Scientist: The target is a tautomerase, with this sequence: MSKVSFRCTMQEGQIDEATRERLADGLRQVTKGVLGESPDDIPVSFSDIPSGFGFRGGEPSTTSLVNGSIVGGVTQDVREELMRGICDMWMEISGCTVDELVVSARDA

The starting design is an antibody Fv: VH: QVQLVQSGAELKKPGASVKLSCKASGYTFTSYYMSWVKQATGQGLEWIGEIVPSSGRTYYNEKFKGRATLTADKSTSTAYMELRSLRSEDSAVYFCARSRYFLLPDIWGTGTTVTVSS VL: DIQMTQSPSSLSASVGDRVTITCKASDHVFFLFAWYQQKPGQAPRLLISGYNKLQTGVPSRFSGSGTGKDYTLTISSLQPEDFATYYCQQGNYWPRTFGGGTKVEIK

Structure prediction before any mutation:
């Protein structure tokens, strides 16, 4: 039973398949580090917004959305550590800027 | 611009304690981990542990757990490492180093020399 | 703990040489992997993060590669300022262990 899962929505053509595999691994590594346990099966799914179908601020988007779901929740301090870790990992792996990423971690 | 300024050299006797400081400037202190690394003379680098300054959460190398205590003071942007029950093998340079959350260090402090001798 | 076996422990080279340093982990360490340069009396300097991402301000003659357990730092044409000790580090497992270092000296 997975405590944490991620749904990632990206713009078509921004992030290739090899990079997605590294991002999924990175999500799992940050989550294992922050939560103090080793969840062996953290589901990560990727979906694309087709070219021309997504805007940010009225212009074509280059932004990725990372939506985390935490069964039973966590304290706010732990949630913020998780979200910051994901932001830093994602930018490191993908090369995106701070303006091209949104991370959330909600209770489920 | 980003700087980690460490406290001055320490001379201690076996059995004593030492508390080292690492003052951060030029960045948002609570947005980065702070790590501590030991380097004995002529030796390599050994990871001691790290702290999340925003929450105070810590991660320790088991070798140092029970003797080392990492703390952080958000109001002064200063990280601390206390090492208790000092032995001669604790003689080393101790570095602080910051890293983005969960990642490895990118900026290192100047180092503090600790000498433990009878 | 993960052992990081770095080879060679020292080497002598001339300016202009191609230098290769290897780091072997005792288990898979993925991309939480870094290379550092340390000159005498100085703190380490991050050269490469994510096993192959060159840091800003680091010359392009430095490159990193590797997969799984085996990682390589290459200096394509050694310069006078590159004589130093180089360390690898892994972050996939606690403790975040370093390699033993490789001292690069003038021949």
């Amino acid at each position: 039973m997975s405590k944490v899962s991620f749904r990632c929505t990206m713009q078509e053509g921004q992030i290739d398949e090899a990079t997605r595999e590294r991002l999924a691994d990175g999500l799992r590594q940050v989550t294992k580090g922050v939560l103090g346990e080793s969840p062996d099966d953290i589901p990560v799914s990727f979906s694309d917004i087709p070219s021309g179908f997504g805007f940010r601020g009225g212009e074509p988007s280059t932004t990725s959305l990372v939506n985390g779901s935490i069964v039973g929740g966590v304290t706010q301090d732990v949630r913020e550590e998780l979200m910051r870790g994901i932001c830093d990992m994602w930018m490191e792996i993908s090369g995106c800027t701070v303006d091209e990423l949104v991370v959330s971690a909600r209770d489920a | 611009q980003v700087q980690l300024v460490q406290s001055g050299a320490e001379l201690k006797k076996p059995g004593a304690s030492v508390k080292l400081s690492c003052k951060a400037s030029g960045y948002t202190f609570t947005s980065y981990y702070m790590s501590w690394v030991k380097q004995a003379t002529g030796q390599g680098l050994e990871w001691i542990g790290e702290i999340v300054p925003s929450s105070g959460r810590t991660y320790y190398n088991e070798k140092f757990k029970g003797r080392a205590t990492l703390t952080a003071d958000k109001s002064t942007s200063t990280a601390y490492m206390e090492l208790r029950s000092l032995r001669s093998e604790d003689s080393a340079v101790y570095f602080c180093a910051r890293s983005r959350y969960f990642l490895l260090p990118d900026i290192w402090g100047t180092g503090t020399t600790v000498t433990v001798s009878s | 703990d993960i052992q990081m076996t770095q080879s060679p422990s020292s080497l002598s080279a001339s300016v202009g040489d191609r230098v290769t340093i290897t780091c072997k982990a005792s288990d898979h360490v993925f991309f939480l992997f870094a290379w550092y340069q340390q000159k005498p009396g100085q703190a380490p300097r991050l050269l490469i993060s994510g096993y192959n991402k060159l840091q800003t301000g680091v010359p392009s003659r430095f490159s990193g590669s590797g997969t799984g357990k085996d990682y390589t730092l290459t200096i394509s044409s050694l310069q006078p300022e590159d004589f130093a000790t180089y360390y690898c580090q892994q972050g996939n497992y606690w403790p975040r262990t370093f390699g033993g270092g490789t001292k690069v000296e003038i021949k």

How does it sit?

Colleague: Against a helical face. The structures and all effects on binding come from computational prediction, not measurement. Numbering runs sequentially along each chain, and residues not marked heavy or light are the target's.

Heavy Tyr33 in CDR-H1 and heavy Arg57 and Tyr59 in CDR-H2 converge on Glu81. CDR-H3, from heavy Arg100 to Leu103, spans both Gln29 to Gly33 and Glu81 to Glu92. Light Phe31 rests on Gly26 and Ile93, while light Ser49 and Lys53 meet Glu92.

Scientist: What are light tyrosine 93 to aspartate and tryptophan 94 to arginine likely to do to binding?

Colleague: They are predicted to enhance it greatly. Neither original CDR-L3 residue holds a steady contact. Now light Asp93 forms a salt bridge with Lys32, light Arg94 hydrogen-bonds to the Gly33 backbone, and the light Asn92 backbone bonds to Lys32. Polar partners seem to suit this edge, though the changes share the credit. This becomes the working design.

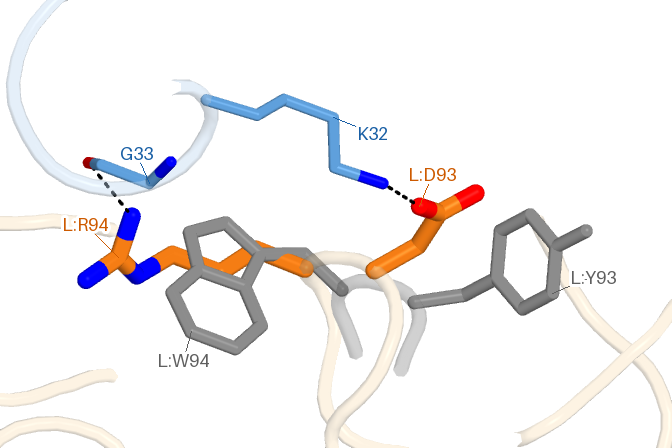
Light tyrosine 93 to aspartate and tryptophan 94 to arginine beside Lys32 and Gly33, with old side chains gray, new ones orange and target residues blue. Throughout, dashed lines are the polar contacts of just the one model drawn; the description keeps to bonds found in a majority of the models.

Scientist: Do light phenylalanine 30 to tyrosine, serine 49 to arginine and lysine 53 to asparagine improve on that?

Colleague: Yes, a predicted improvement. In CDR-L1, light Tyr30 adds Gln29 to its packing on Asp25. Light Arg49, in the framework, replaces a hydrogen bond to Glu92 with a salt bridge, while light Asn53 in CDR-L2 gives up its bridge but hydrogen-bonds there. Heavy Arg100 switches its bridge from Glu92 to Asp88, and light Tyr51 meets Arg22. Each acid having its own arginine may help. All three changes join the working design.

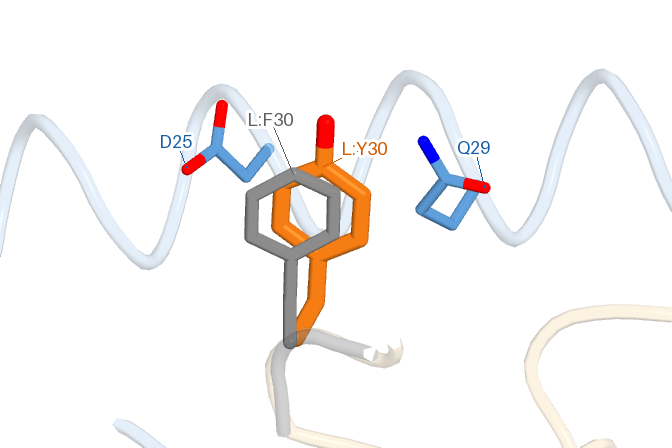
Light phenylalanine 30 to tyrosine, with Asp25 and Gln29.

Scientist: Summarise the consequence of heavy serine 55 to lysine with phenylalanine 102 to serine.

Colleague: Essentially unaltered binding, as modelled. Heavy Lys55 in CDR-H2 still packs on Asp77. Heavy Ser102 loses the ring's contacts with Gln29 and Gly33 but bonds to the Gly85 backbone. The light chain picks up Gln29, perhaps compensating. Neither change is kept.

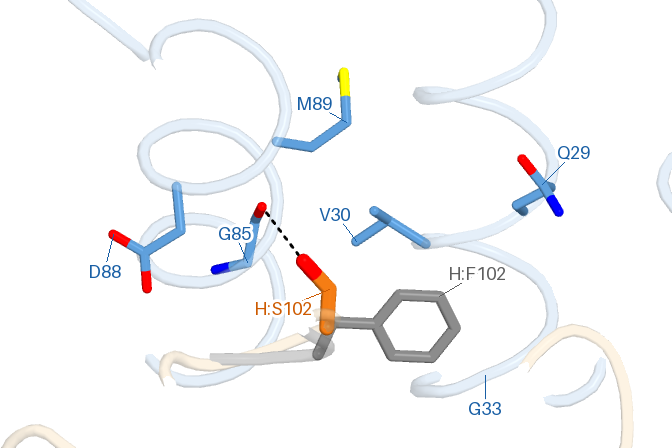
Heavy phenylalanine 102 to serine, near Gln29, Val30, Gly33 and Gly85.

Scientist: Assess whether heavy tyrosine 33 to asparagine with light aspartate 93 to glutamate damages binding.

Colleague: It does; predicted binding suffers badly. Light Glu93 keeps the Lys32 bridge, but heavy Asn33 loses the tyrosine's hydrogen bond and packing on Glu81, probably being too short. Heavy Val52 and Arg57 also shed contacts. The working design stands.

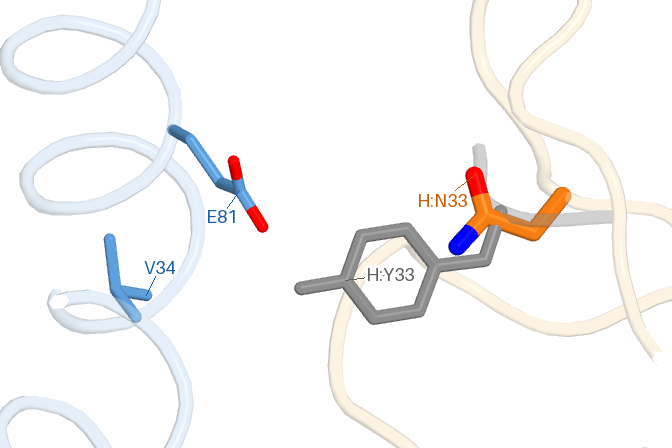
Heavy tyrosine 33 to asparagine, with Val34 and Glu81.

Scientist: Does affinity improve with heavy serine 31 to threonine, light tyrosine 30 to histidine and light tyrosine 51 to tryptophan?

Colleague: No, computed affinity is steady. Heavy Thr31 in CDR-H1 packs on Arg84, which serine only grazed. Light His30 keeps its packing and adds a hydrogen bond to Asp25, and light Trp51 in CDR-L2 still lies on Arg22. The extra contacts bring no evident gain, and nothing is adopted.

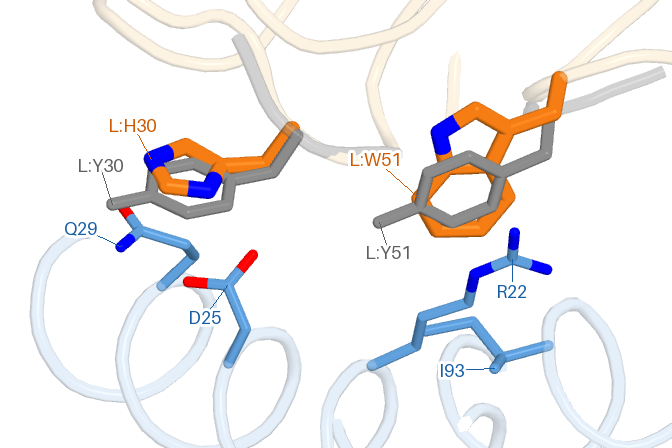
Light tyrosine 30 to histidine and tyrosine 51 to tryptophan, near Arg22, Asp25 and Gln29.

Scientist: What should heavy arginine 57 to glutamate, heavy phenylalanine 102 to isoleucine and light arginine 49 to lysine do?

Colleague: They are expected to diminish binding sharply. No reliable pose emerges, so the new contacts are unknown. Heavy Arg57 ordinarily pairs with Glu81, packs on Val78 and bonds to the Val34 backbone; an acid there might repel Glu81.

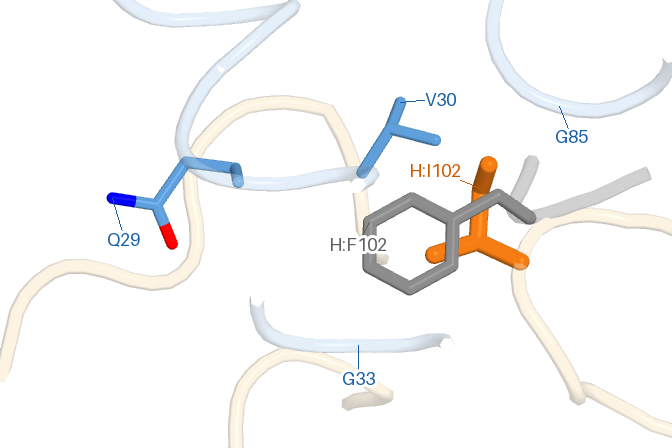
Heavy phenylalanine 102 to isoleucine, with Gln29, Val30, Gly33 and Gly85.

Scientist: Is the variant with heavy serine 31 to aspartate, arginine 57 to tyrosine and arginine 100 to glutamate an improvement?

Colleague: No, a large predicted step backward. Its placement is uncertain, but it removes the arginines that pair with Glu81 and Asp88 and adds two acids, plausibly a poor match for this acidic helix.

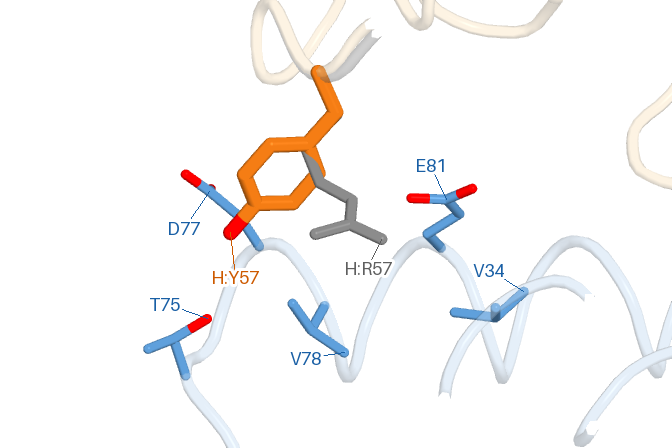
Heavy arginine 57 to tyrosine, laid onto the working design's pose near Val34, Val78 and Glu81.

Scientist: What follows from light tyrosine 51 to histidine and asparagine 92 to glutamine?

Colleague: Reduced binding, by prediction. Light His51 leaves Arg22, where a larger ring may fit better. Light Gln92 trades the backbone bond to Lys32 for contacts with Gln29, which light Tyr30 no longer touches.

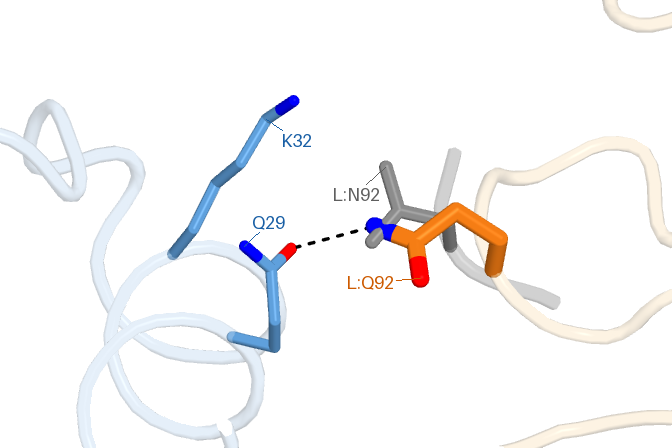
Light asparagine 92 to glutamine, with Gln29 and Lys32.

Scientist: Do light tyrosine 30 to leucine and arginine 49 to tryptophan damage binding?

Colleague: They do; modelled binding falls steeply. Light Leu30 still packs on Asp25 and Gln29, but uncharged light Trp49 merely brushes Glu92. The bridge from heavy Arg100 to Asp88 also goes, so lost charge pairing is a plausible cause.

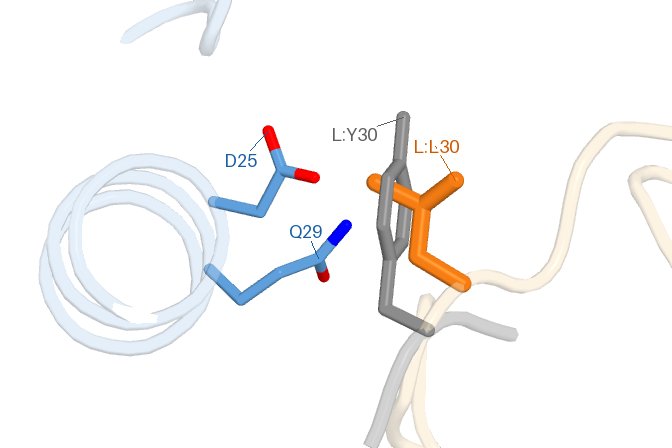
Light tyrosine 30 to leucine, with Asp25 and Gln29.

Scientist: Would heavy tyrosine 33 to lysine, light tyrosine 30 to phenylalanine and light aspartate 93 to tyrosine raise affinity?

Colleague: No, expected affinity drops. Despite its positive charge, heavy Lys33 finds no lasting hold on Glu81. Light Phe30 scarcely reaches Asp25 and Gln29, and light Tyr93 forfeits the Lys32 bridge. Any of these could contribute.

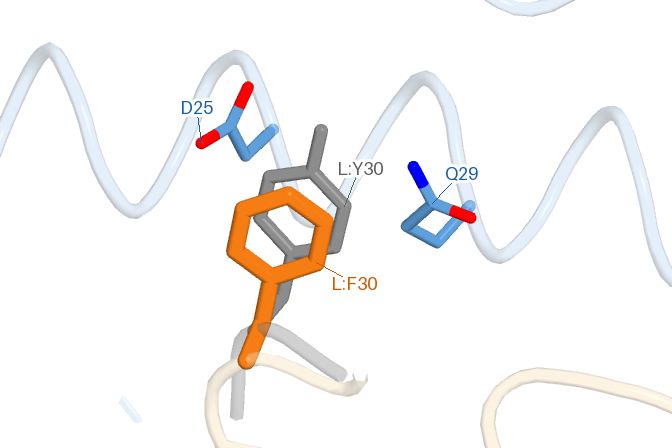
Light tyrosine 30 to phenylalanine, with Asp25 and Gln29.

Scientist: What's the likely effect of light asparagine 92 to aspartate with aspartate 93 to tyrosine?

Colleague: Binding is predicted to weaken. Moving the acid one place along does not preserve the Lys32 bridge. The light Asp92 backbone bonds to Gln29 instead of Lys32, and light Tyr93 only skims Gln29. The charge's position seems to matter.

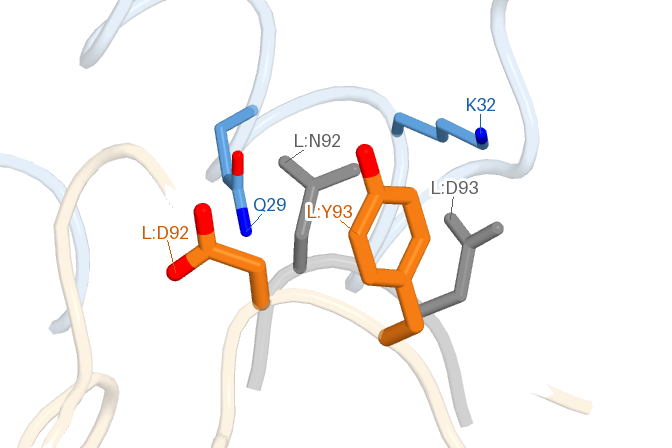
Light asparagine 92 to aspartate and aspartate 93 to tyrosine, with Gln29 and Lys32.

Scientist: Do heavy tyrosine 33 to phenylalanine, heavy tyrosine 101 to arginine and light phenylalanine 31 to methionine beat the working design?

Colleague: No, they are predicted to fall far behind, with no trustworthy pose. They remove a hydroxyl that bonds to Glu81, a ring lying on Glu81 and Arg84, and another covering Gly26, Met89 and Ile93. Those losses can't be separated.

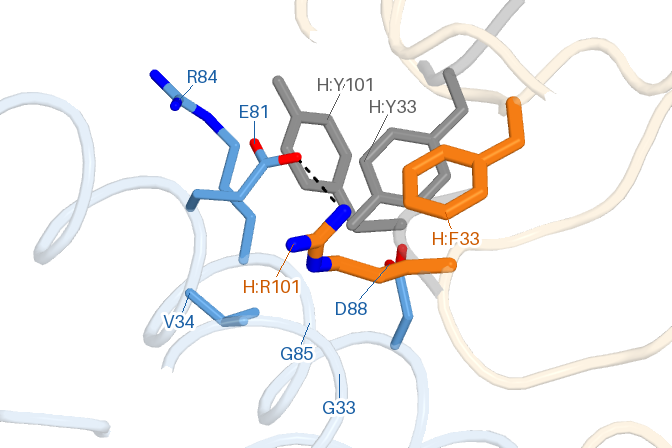
Heavy tyrosine 33 to phenylalanine and tyrosine 101 to arginine, near Glu81, Arg84 and Asp88.

Scientist: Sum up heavy arginine 57 to asparagine with phenylalanine 102 to asparagine.

Colleague: Greatly reduced binding, as computed. Heavy Asn57 keeps none of the arginine's contacts, and heavy Asn102 packs only on Val30, bonding to its backbone. Since a small polar residue at heavy 102 was tolerated earlier, I suspect the missing arginine more.

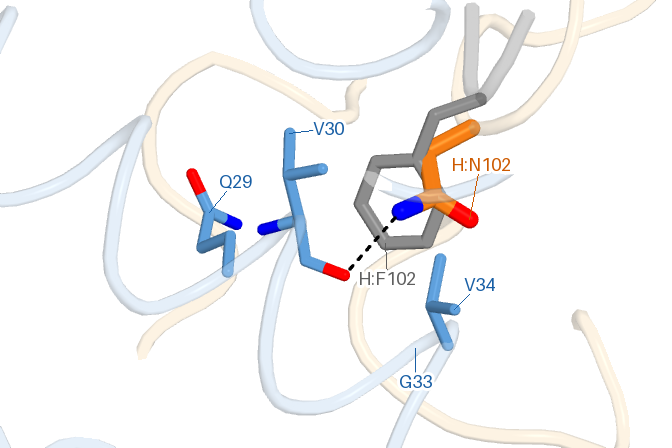
Heavy phenylalanine 102 to asparagine, with Gln29, Val30, Gly33 and Val34.

Scientist: Is binding harmed by heavy arginine 57 to aspartate, heavy leucine 103 to tyrosine and light aspartate 93 to tryptophan?

Colleague: It is, severely, in the prediction. The pose is unresolved, but the charges that pair with Glu81 and Lys32 are gone, and a bulkier ring replaces the leucine fitted against Asp88 and Glu92.

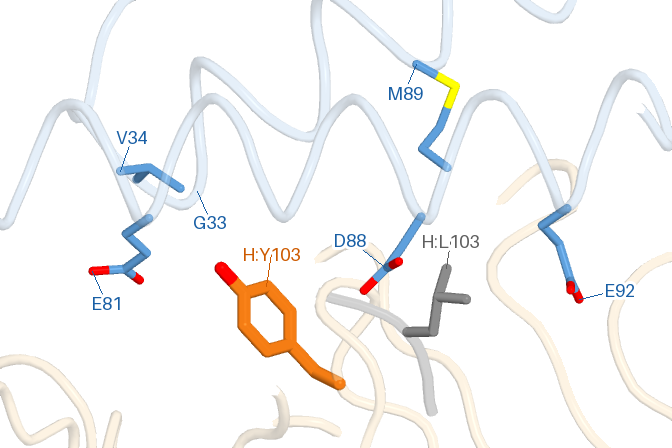
Heavy leucine 103 to tyrosine, laid onto the working design's pose near Asp88, Met89 and Glu92.

Scientist: Can you tell me whether heavy tyrosine 59 to lysine, heavy phenylalanine 102 to tyrosine and light tyrosine 51 to glutamine improve affinity?

Colleague: No, predicted affinity drops a long way. Heavy Tyr102 reaches Val34 and Gly85 and bonds to the Gly33 backbone, but heavy Lys59 loses Glu81 and light Gln51 loses Arg22. Again, lysine apparently cannot stand in for a tyrosine at Glu81.

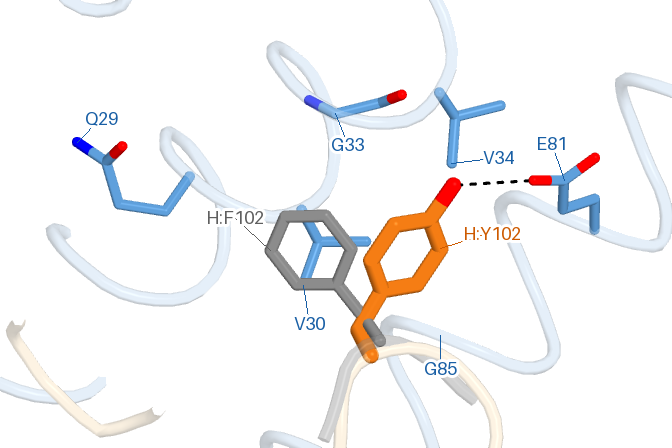
Heavy phenylalanine 102 to tyrosine, near Val30, Gly33, Val34 and Gly85.

Scientist: What are heavy serine 55 to glycine, heavy tyrosine 59 to tryptophan and light aspartate 93 to glutamate likely to do?

Colleague: They are predicted to diminish binding greatly. Light Glu93 retains the Lys32 bridge, but heavy Gly55 nearly loses Asp77 and heavy Trp59 has no stable contact. That suggests a ring alone cannot replace tyrosine's hydrogen bond and packing on Glu81.

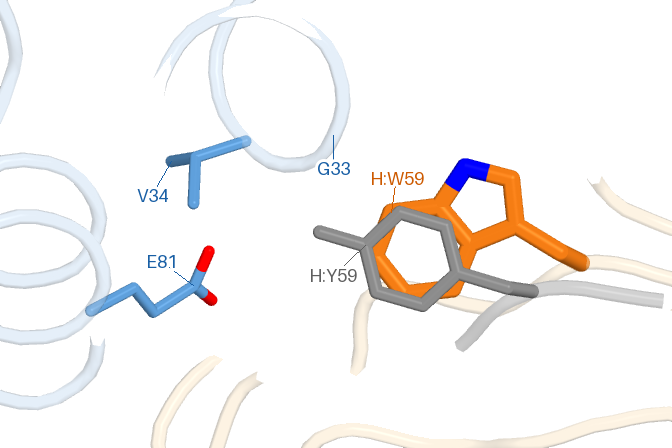
Heavy tyrosine 59 to tryptophan, with Gly33, Val34 and Glu81.

Scientist: Are heavy arginine 57 to isoleucine, tyrosine 59 to aspartate and leucine 103 to phenylalanine an improvement?

Colleague: No, a major predicted setback, without a dependable pose. Glu81 loses two partners and may face a like charge, while the effect of the larger residue at heavy 103 is unclear.

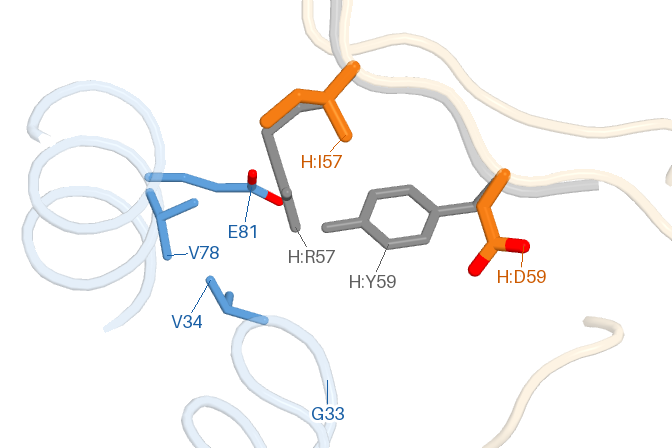
Heavy arginine 57 to isoleucine and tyrosine 59 to aspartate, laid onto the working design's pose near Val34, Val78 and Glu81.

Scientist: What is the consequence of heavy phenylalanine 102 to leucine, heavy leucine 103 to lysine and light tyrosine 51 to glutamine?

Colleague: Much reduced binding, as modelled. Lysine might seem suited to Asp88 and Glu92, yet the complex cannot be placed with confidence. Disturbed packing in CDR-H3 or at Arg22 could be responsible, but there are no contacts to confirm it.

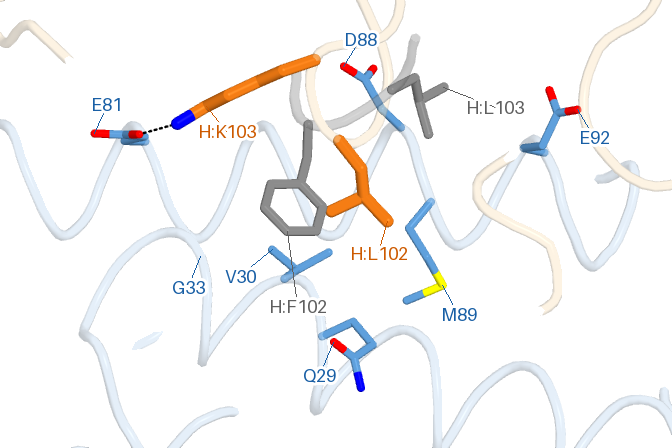
Heavy phenylalanine 102 to leucine and leucine 103 to lysine, near Val30, Gly33, Asp88 and Glu92.

Scientist: Which design is best overall?

Colleague: The working design, with light Tyr30, Arg49, Asn53, Asp93 and Arg94 and the original heavy chain. Its interface is confidently modelled, and it is predicted to bind far better than the start.

Its sequence is: VH: QVQLVQSGAELKKPGASVKLSCKASGYTFTSYYMSWVKQATGQGLEWIGEIVPSSGRTYYNEKFKGRATLTADKSTSTAYMELRSLRSEDSAVYFCARSRYFLLPDIWGTGTTVTVSS VL: DIQMTQSPSSLSASVGDRVTITCKASDHVYFLFAWYQQKPGQAPRLLIRGYNNLQTGVPSRFSGSGTGKDYTLTISSLQPEDFATYYCQQGNDRPRTFGGGTKVEIK

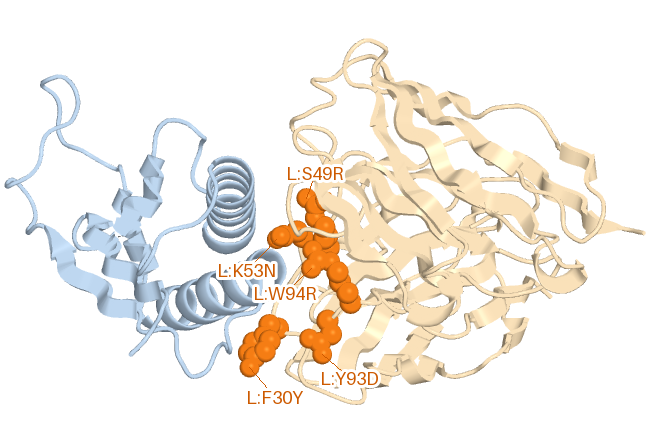
The final complex, with the target pale blue, the binder pale orange and side chains that differ from the start as orange spheres.

Scientist: So what does this target want from a binder?

Colleague: The predictions favor surrounding Glu81 with tyrosines at heavy 33 and 59 and arginine at heavy 57. Every variant replacing one of them fares worse, though always alongside other changes. They also favor matched charges: heavy Arg100 for Asp88, light Arg49 for Glu92 and light Asp93 for Lys32. Light Asn53, Asn92 and Arg94 supply hydrogen bonds, while heavy Tyr101, heavy Leu103 and light Phe31 supply packing.

There seems to be some freedom at heavy 31, 55 and 102, for tyrosine or histidine at light 30, and for a large ring at light 51. The predictions argue against acids facing the Glu81 to Glu92 stretch, bulky aromatics in place of salt bridges, and lysines in place of the tyrosines that hold Glu81.